The target was a leucine-rich repeat domain-containing protein from the cyanobacterial family Aphanizomenonaceae, possibly just one domain of it. The binding site lay near the end of its chain, where a short helix and loops led into a strand.

Target sequence: MKLSVVATTIFTLTLGFYTPKVTAAPIKTPKTFTEWCQQKASLPQETRRTVEALLNVAETQNCSQANQTLTNLTFLDLGGNKISDIKPLSNLTKLTTLYLG

Starting design, an 83-residue minibinder: QSPNVIIKLKREPNSLNIEIKVDAKDENESEDELYDYAESFAINFIEQFFGLEEDEIEGADYDVKFDYDEEKKQLTMYLSLSQ

Co-folded model of the target and the binder:
């Protein structure tokens, strides 16, 4: 019985049922601060530092509330936070002035 | 020890204008060192903030200008990206 199961599986795969390879969905790239913030625990340290600095600026630990506050800013001062990864700022499109030192 | 960096962004219908001001760390930092830092910073900033890949930046229509202020020991980099 062992050979039958293996042979059936291989035979099915080799019959040339070529469907378009819609493989695993792309890794979800965060697009909003809410998304960066929600996955904070899994971020690299440099990225997490930026998210935490932004939560401090927004004076909240709630990701959605922080996003609402941050997306309305035209000025952002992140000086003194040793920021090196700025990807979490990418949806803050109203910003006109940013301090990083 | 990192330099102070100030970025100003001006979004227009057909262009993005970026002004990056970088202060020298101290009076001994050379102008050339500041140019090198500013160029590396700008490339990294554009990639991270706007989500552009290196080949997208290479193919973009853009203009770069520099202004160095001797009294302030400050380099200003002006970037204009056009659609």
């Amino acid at each position: 019985m062992k050979l039958s199961v293996v042979a059936t599986t291989i035979f099915t795969l080799t019959l040339g049922f070529y469907t378009p390879k819609v493989t695993a969905a792309p890794i979800k790239t965060p697009k909003t601060f809410t998304e960066w913030c929600q996955q904070k625990a899994s971020l690299p340290q440099e990225t997490r530092r930026t998210v935490e600095a932004l939560l401090n600026v927004a004076e909240t630990q709630n990701c959605s509330q922080a996003n609402q506050t941050l997306t309305n800013l035209t000025f952002l001062d992140l000086g003194g936070n040793k920021i090196s990864d700025i990807k979490p700022l990418s949806n803050l499109t109203k910003l006109t002035t940013l301090y990083l030192g | 020890q990192s330099p102070n960096v100030i970025i100003k962004l001006k979004r227009e219908p057909n262009s993005l204008n970026i002004e990056i001001k970088v202060d020298a760390k101290d009076e001994n930092e050379s102008e050339d060192e500041l140019y090198d830092y500013a160029e590396s910073f700008a490339i990294n900033f554009i990639e991270q903030f706007f989500g552009l890949e290196e080949d997208e930046i290479e193919g973009a229509d853009y203009d770069v200008k520099f202004d160095y202020d001797e009294e302030k020991k400050q380099l200003t980099m002006y970037l204009s990206l056009s659609q």

The binder's first strand paired with the target's, its residues 5, 7 and 9 making backbone hydrogen bonds to target Leu100, Leu98 and Thr96. Its first helix lay against target Ile86, Lys87, Leu89, Ser90 and Leu100.

All structures and binding outcomes here were computed, and none was measured. Each variant was built from and compared with the reference, meaning the best design so far. Residues belong to the binder unless marked as the target's.

## Variant 1: positions 7, 41 and 49

With leucine in place of Ile7, valine in place of Phe41 and glycine in place of Phe49, predicted binding fell sharply. Ile7 had rested against target Leu98 and Leu100, Phe41 against target Leu100, and Phe49 against target Ile86, Leu89 and Ser90. The variant could not be placed reliably. Removing both rings probably cost hydrophobic contact, though no single change could be blamed.

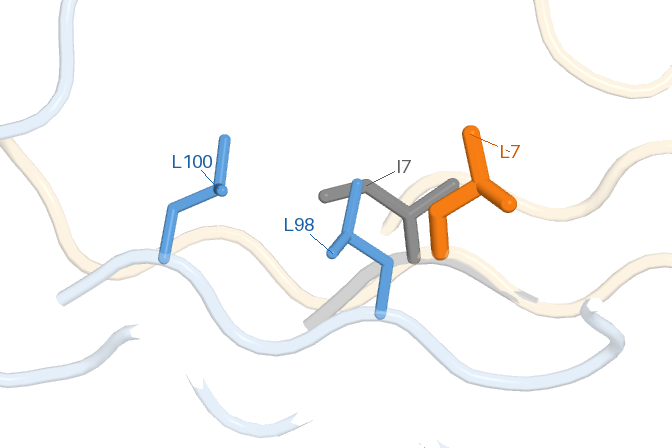
Leucine in place of Ile7 near target Leu98 and Leu100, with the old side chain gray, the new one orange and target residues blue. Each close-up shows one of several predicted models, with close polar atoms joined by dashes; the description keeps to bonds found in a majority of the models.

## Variant 2: positions 5, 41 and 45

Given isoleucine in place of Val5, glycine in place of Phe41 and tyrosine in place of Phe45, the binder was predicted to underperform the reference badly. No dependable binding arrangement emerged. Glycine left no side chain to cover target Leu100, while tyrosine added a polar hydroxyl to the ring that had met target Ile86. Either might have hurt.

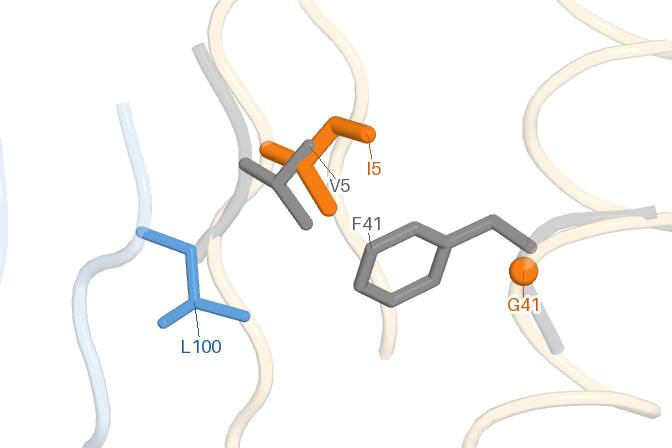
Isoleucine in place of Val5 and glycine in place of Phe41 near target Leu100, with the variant laid onto the earlier pose.

## Variant 3: position 49

Tyrosine in place of Phe49 improved modelled binding. The ring gave up its contact with target Ile86, kept those with target Leu89 and Ser90, and gained a hydrogen bond to the backbone of target Leu92. Tyrosine likely suited this spot because it could both cover a greasy surface and reach a polar backbone group. This variant became the reference.

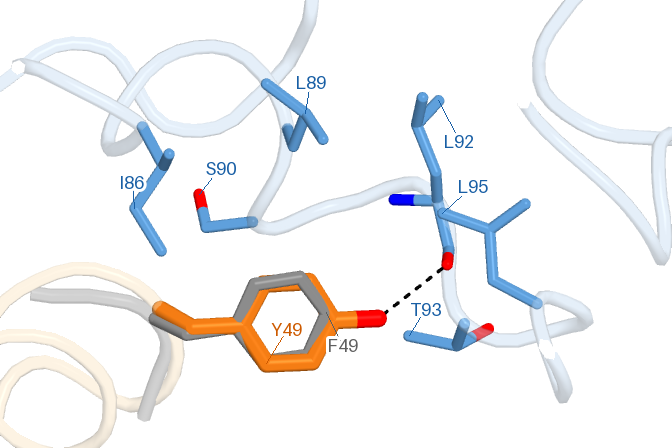
Tyrosine in place of Phe49 among target Ile86, Leu89, Ser90, Leu92, Thr93 and Leu95, with the old binder laid onto the new pose.

## Variant 4: positions 41, 49 and 66

When leucine was put in place of Phe41, alanine in place of Tyr49 and glutamate in place of Phe66, binding was expected to be much poorer. The complex had no trustworthy geometry. Alanine could supply neither tyrosine's ring nor its hydroxyl, and leucine offered target Leu100 a smaller partner. Glutamate put a charge on the third strand, where Phe66 had touched target Met1. These effects could not be separated.

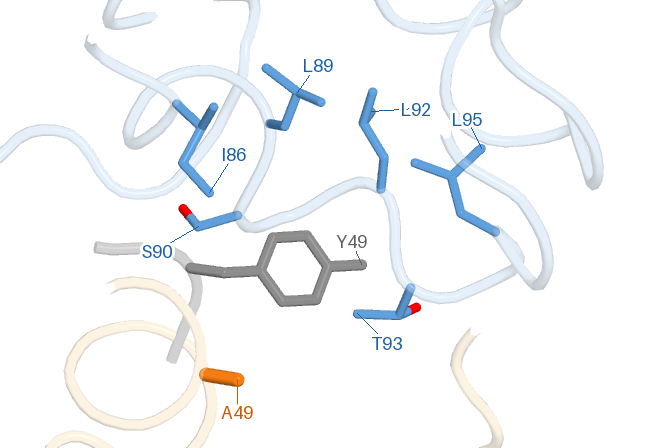
Alanine in place of Tyr49 near target Ile86, Leu89, Ser90 and Leu92, with the variant laid onto the earlier pose.

## Variant 5: position 54

Predicted binding after placing glutamine instead of Glu54 was about unchanged. This loop residue had only grazed target Thr8, and glutamine found no lasting partner, so the charge apparently mattered little. The reference was kept.

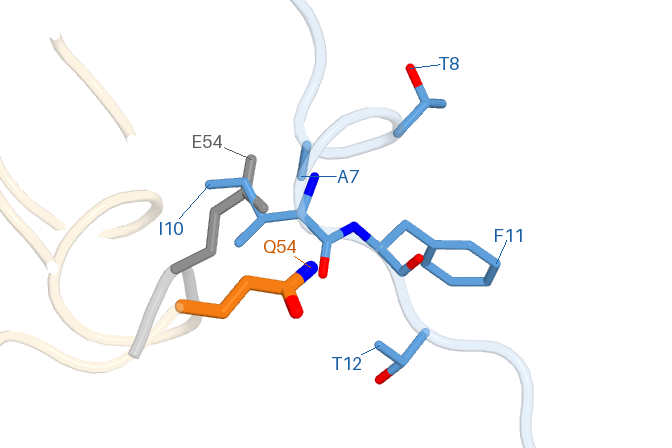
Glutamine in place of Glu54, shown with target Ala7, Thr8, Ile10, Phe11 and Thr12.

## Variant 6: positions 11, 32 and 36

With isoleucine in place of Arg11, serine in place of Asp32 and asparagine in place of Asp36, the binder fell far short of the reference in the prediction. Arg11 had lain against target Thr93 and hydrogen-bonded to its backbone. Isoleucine did neither, and the binder sat in a different pose. Helix positions 32 and 36 had no stable target contact before or after, making the lost arginine the likeliest, though unproven, cause.

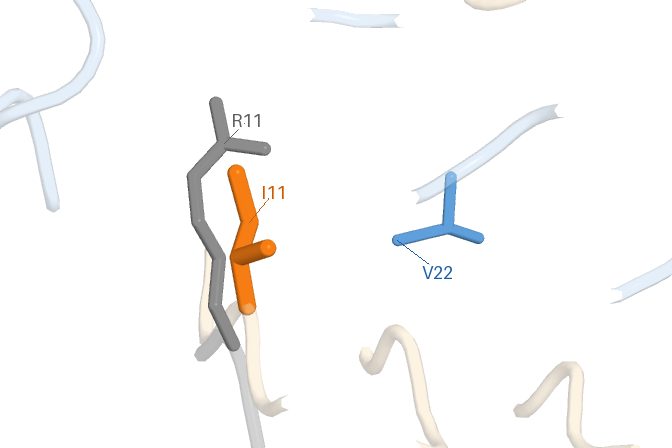
Isoleucine in place of Arg11, shown with target Val22, with the old binder laid onto the new pose.

## Variant 7: positions 3, 5 and 6

Tyrosine in place of Pro3, isoleucine in place of Val5 and methionine in place of Ile6 together improved computed binding. Pro3 had brushed target Gly101, and tyrosine brushed target Leu100 as well. Position 5 kept its backbone bond to target Leu100. Ile6 had touched target Tyr99, whereas the longer, flexible methionine also reached target Thr97. Broader coverage of the strand may have helped, but credit could not be assigned. All three changes entered the reference.

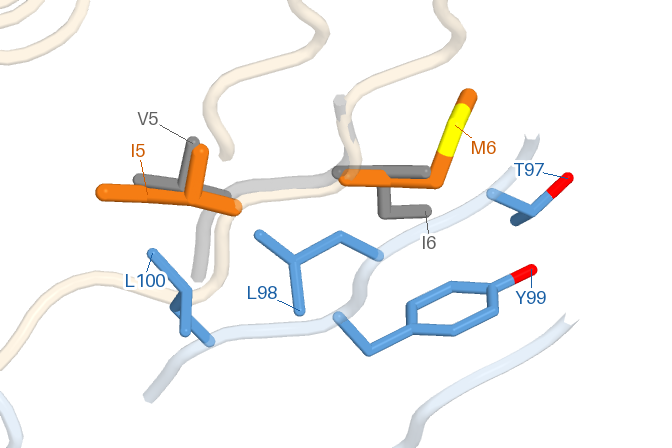
Isoleucine in place of Val5 and methionine in place of Ile6 beside target Thr97, Leu98, Tyr99 and Leu100.

## Variant 8: position 45

If tryptophan stood in place of Phe45, binding was predicted to be far poorer. The larger ring still met target Ile86, but the binder shifted, bringing Gln48 against target Asp85. The space seemed to fit phenylalanine, with extra bulk displacing the helix.

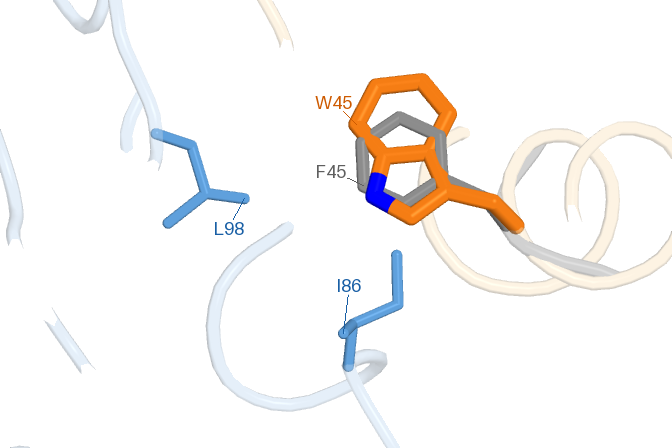
Tryptophan in place of Phe45 near target Ile86 and Leu98, with the old binder laid onto the new pose.

## Variant 9: positions 7 and 45

After phenylalanine went in place of Ile7 and isoleucine in place of Phe45, modelled binding was greatly reduced. The binder's position became uncertain. Although the exchange preserved overall composition, a ring may have crowded target Leu98 and Leu100, or the shorter isoleucine may have fitted target Ile86 poorly. Shape appeared to matter beyond hydrophobicity.

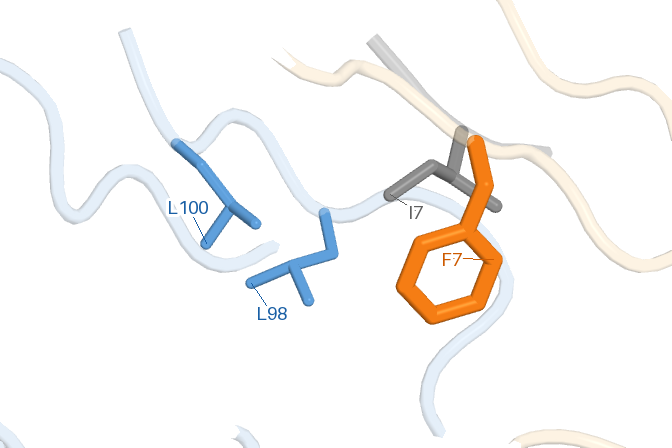
Phenylalanine in place of Ile7 near target Leu98 and Leu100.

## Variant 10: position 9

Carrying asparagine in place of Leu9, the binder was computed to do much worse than the reference. The backbone bond to target Thr96 survived and a hydrogen bond to the backbone of target Leu95 appeared, but the pose moved. An added hydrogen bond need not be a gain: a polar amide must shed water to make it, and leucine may have supported the binder's own core.

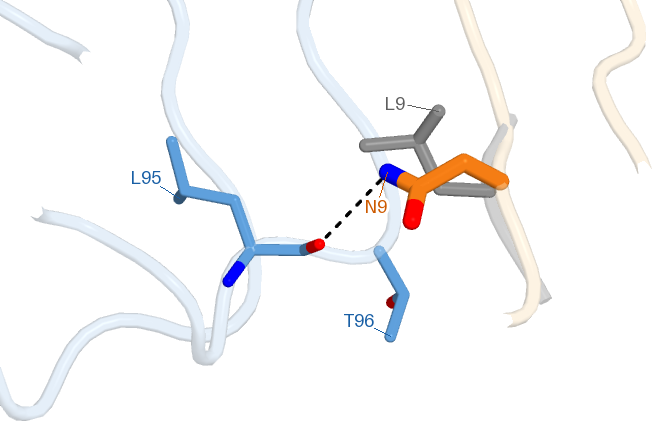
Asparagine in place of Leu9 near target Leu95 and Thr96, with the old binder laid onto the new pose.

## Variant 11: positions 11 and 41

Isoleucine in place of Arg11, with tyrosine in place of Phe41, greatly worsened predicted binding. Isoleucine still touched target Thr93, but tyrosine only skimmed target Leu100, and the binder shifted. A hydroxyl may have been unwelcome beside that leucine, although the loss of arginine could also have been responsible.

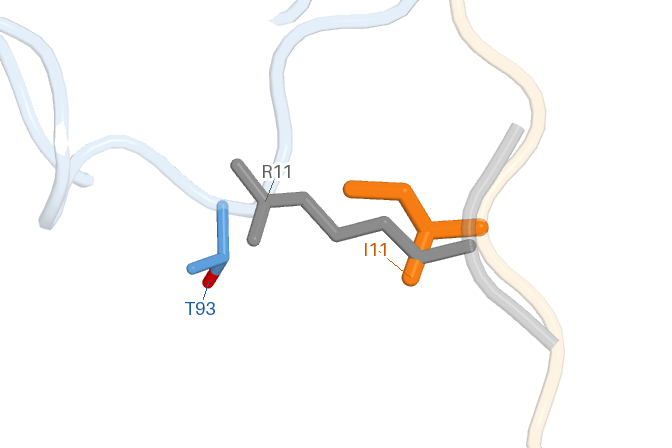
Isoleucine in place of Arg11 near target Thr93, with the old binder laid onto the new pose.

## Variant 12: position 48

With lysine in place of Gln48, binding was expected to be poorer. Lysine still lay against target Ile86 and Lys87 but lost glutamine's hydrogen bond to the backbone of target Ile86. That loss, and perhaps repulsion from target Lys87, seemed to outweigh a new contact between Asn4 and target Gly101.

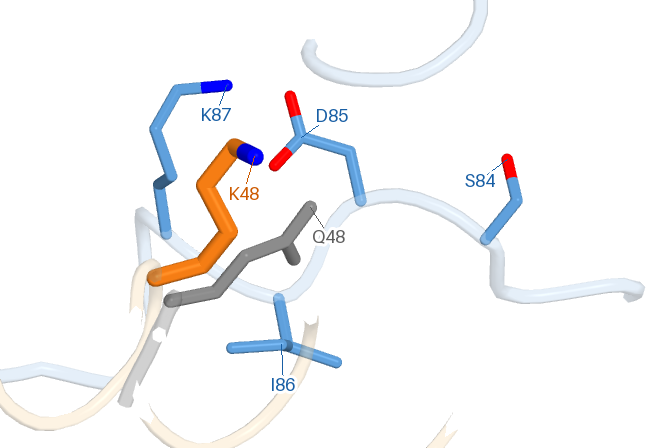
Lysine in place of Gln48 near target Ser84, Asp85, Ile86 and Lys87.

## Variant 13: position 5

Computed binding after restoring valine in place of Ile5 was essentially unchanged. Both residues made the backbone bond to target Leu100. This suggested that variant 7 owed its gain to Tyr3, Met6 or both. The reference kept Ile5.

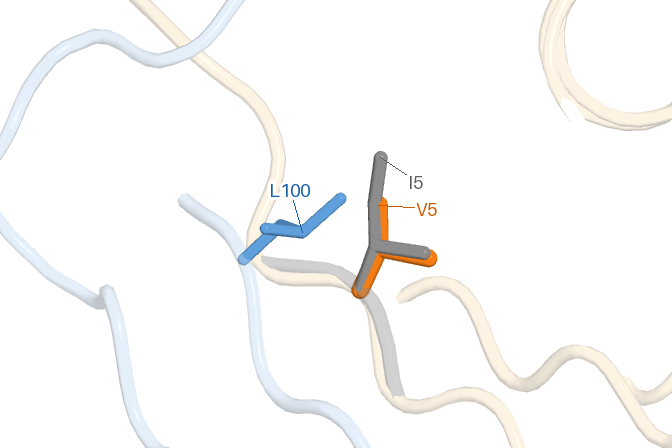
Valine in place of Ile5 beside target Leu100.

## Variant 14: positions 9 and 59

Given isoleucine in place of Leu9 and tyrosine in place of Gly59, the binder was predicted to outperform the reference. Position 9 kept its backbone bond to target Thr96, and Arg11 gained a hydrogen bond to the backbone of target Leu95. Loop position 59 stayed clear of the target. Isoleucine, branched near the backbone, favors strands and may have steadied this one, but an indirect effect of tyrosine remained possible. Both changes were carried forward.

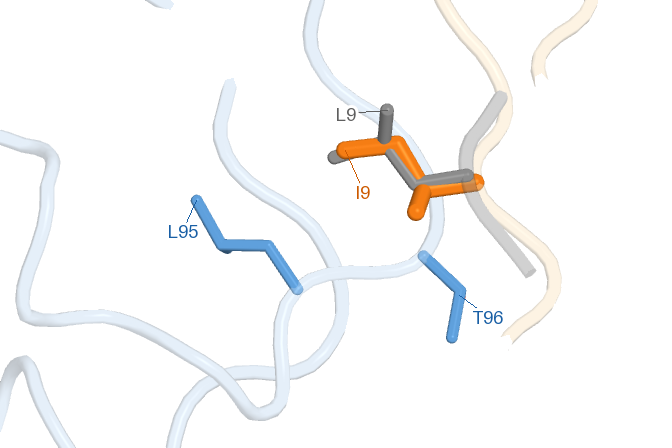
Isoleucine in place of Leu9 beside target Leu95 and Thr96.

## Variant 15: position 7

Valine in place of Ile7 left modelled binding much as it was. The backbone bond to target Leu98 held, while side-chain contact with that leucine disappeared. A smaller strand-favoring residue apparently sufficed. Ile7 stayed in the reference.

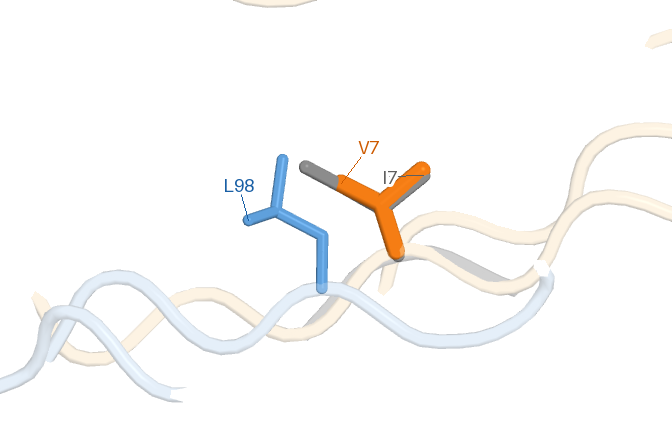
Valine in place of Ile7 beside target Leu98, with the old binder laid onto the new pose.

## Variant 16: position 5

If phenylalanine stood in place of Ile5, predicted binding was comparable. The backbone bond to target Leu100 remained. The side-chain contact that Ile5 had by then made with it was lost, while Phe45 gained one with target Leu98. Position 5 seemed to work mainly through its backbone, and the reference stood.

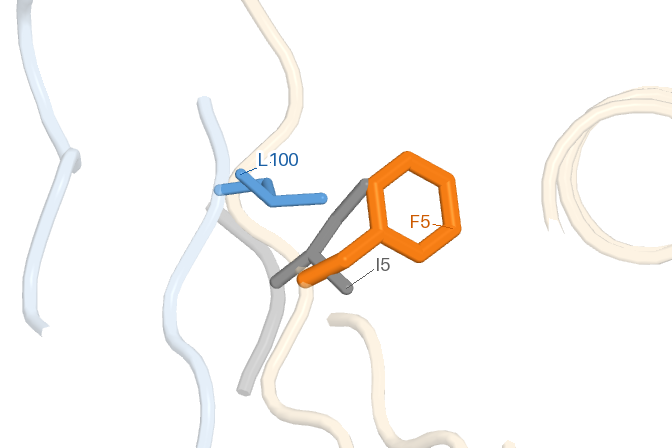
Phenylalanine in place of Ile5 beside target Leu100.

## Variant 17: positions 7 and 41

After leucine went in place of Ile7 and isoleucine in place of Phe41, predicted binding dropped steeply. Leucine kept the backbone bond and side-chain contact with target Leu98 and also reached target Leu100. Position 41, however, lost target Leu100, and the pose moved. The missing ring was a plausible cause, though leucine was never tested alone.

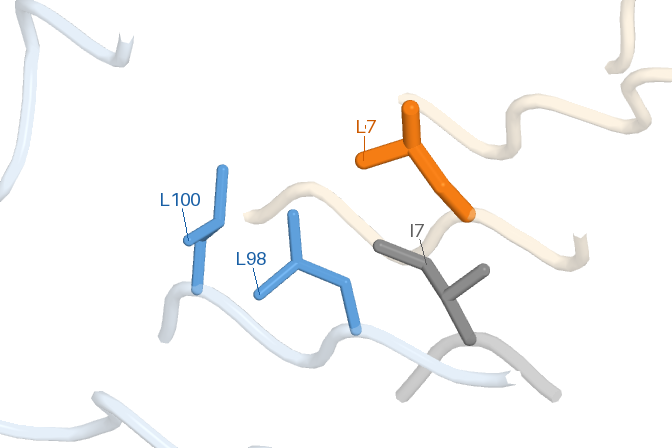
Leucine in place of Ile7 near target Leu98 and Leu100.

## Variant 18: positions 8, 13 and 55

With glutamate in place of Lys8, glycine in place of Pro13 and glutamate in place of Asp55, the binder underperformed the reference in the model. Lys8 had made only glancing contact with target Thr96 and Thr97. Its replacement lay against target Thr97 and hydrogen-bonded to it, and the binder shifted. Neither loop position engaged the target before or after. The contacts did not explain the decline, though glycine may have loosened its loop.

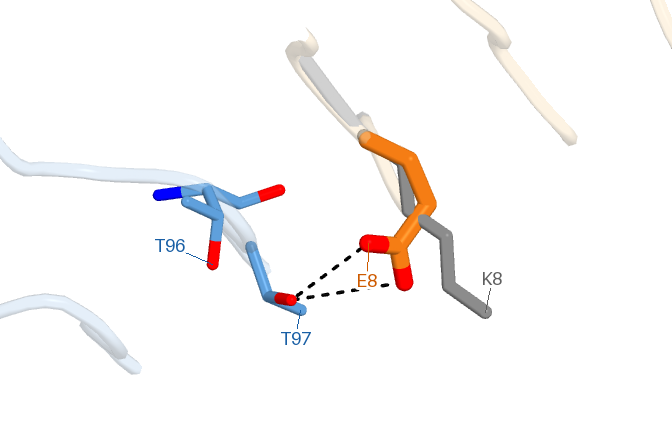
Glutamate in place of Lys8 near target Thr96 and Thr97, with the old binder laid onto the new pose.

## Variant 19: position 52

Aspartate in place of Leu52 made little difference to expected binding. Neither residue held a contact from this loop. The pose shifted and Arg11 lost its bond to target Leu95, suggesting that this bond was dispensable. The reference was retained.

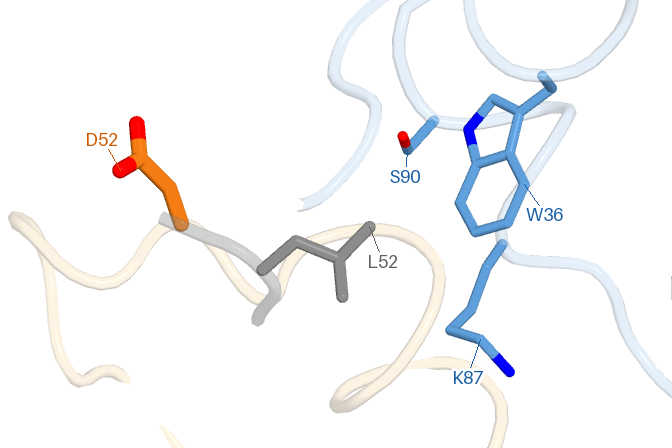
Aspartate in place of Leu52, shown with target Trp36, Lys87 and Ser90.

## The resulting design

The best design was variant 14, which differed from the start by Tyr3, Ile5, Met6, Ile9, Tyr49 and Tyr59. It was predicted to bind far better than the starting design, with a confidently modelled interface.

Final sequence: QSYNIMIKIKREPNSLNIEIKVDAKDENESEDELYDYAESFAINFIEQYFGLEEDEIEYADYDVKFDYDEEKKQLTMYLSLSQ

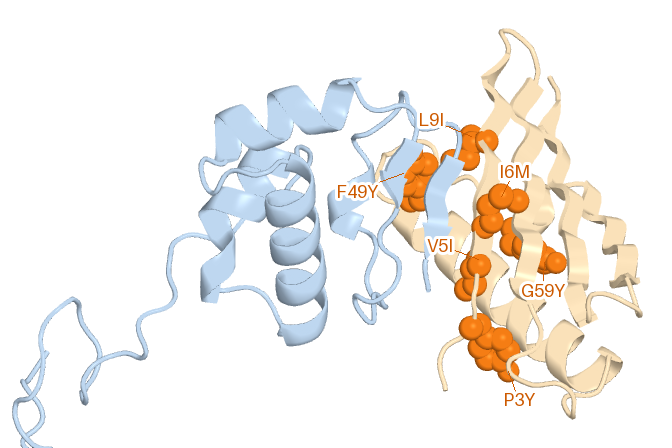
The whole final complex, with the target pale blue, the binder pale orange and side chains that differ from the start as orange spheres.

## What this target wanted

The predictions favored a binder strand paired through positions 5, 7 and 9 with the backbone of target Leu100, Leu98 and Thr96. Position 5 accepted valine, isoleucine or phenylalanine, position 7 isoleucine or valine, and position 9 hydrophobic leucine or isoleucine. Met6 across target Thr97 and Tyr99, and Arg11 at target Thr93, belonged to the favored arrangement, though neither was tested alone.

On the helix, the predictions favored Phe41 against target Leu100 and Phe45 against target Ile86. They also favored two side chains that combined packing with a hydrogen bond to the target's backbone: Gln48 at target Ile86, and Tyr49, which covered target Leu89 and Ser90 while bonding to target Leu92. Loop positions 52 and 54 tolerated the changes in charge that were tried.

The clearest things to avoid, each predicted to weaken binding on its own, were tryptophan at 45, asparagine at 9 and lysine at 48. Every variant that replaced Phe41 or Arg11, or removed the ring at 49, was also predicted to be much worse, although always in company with other changes.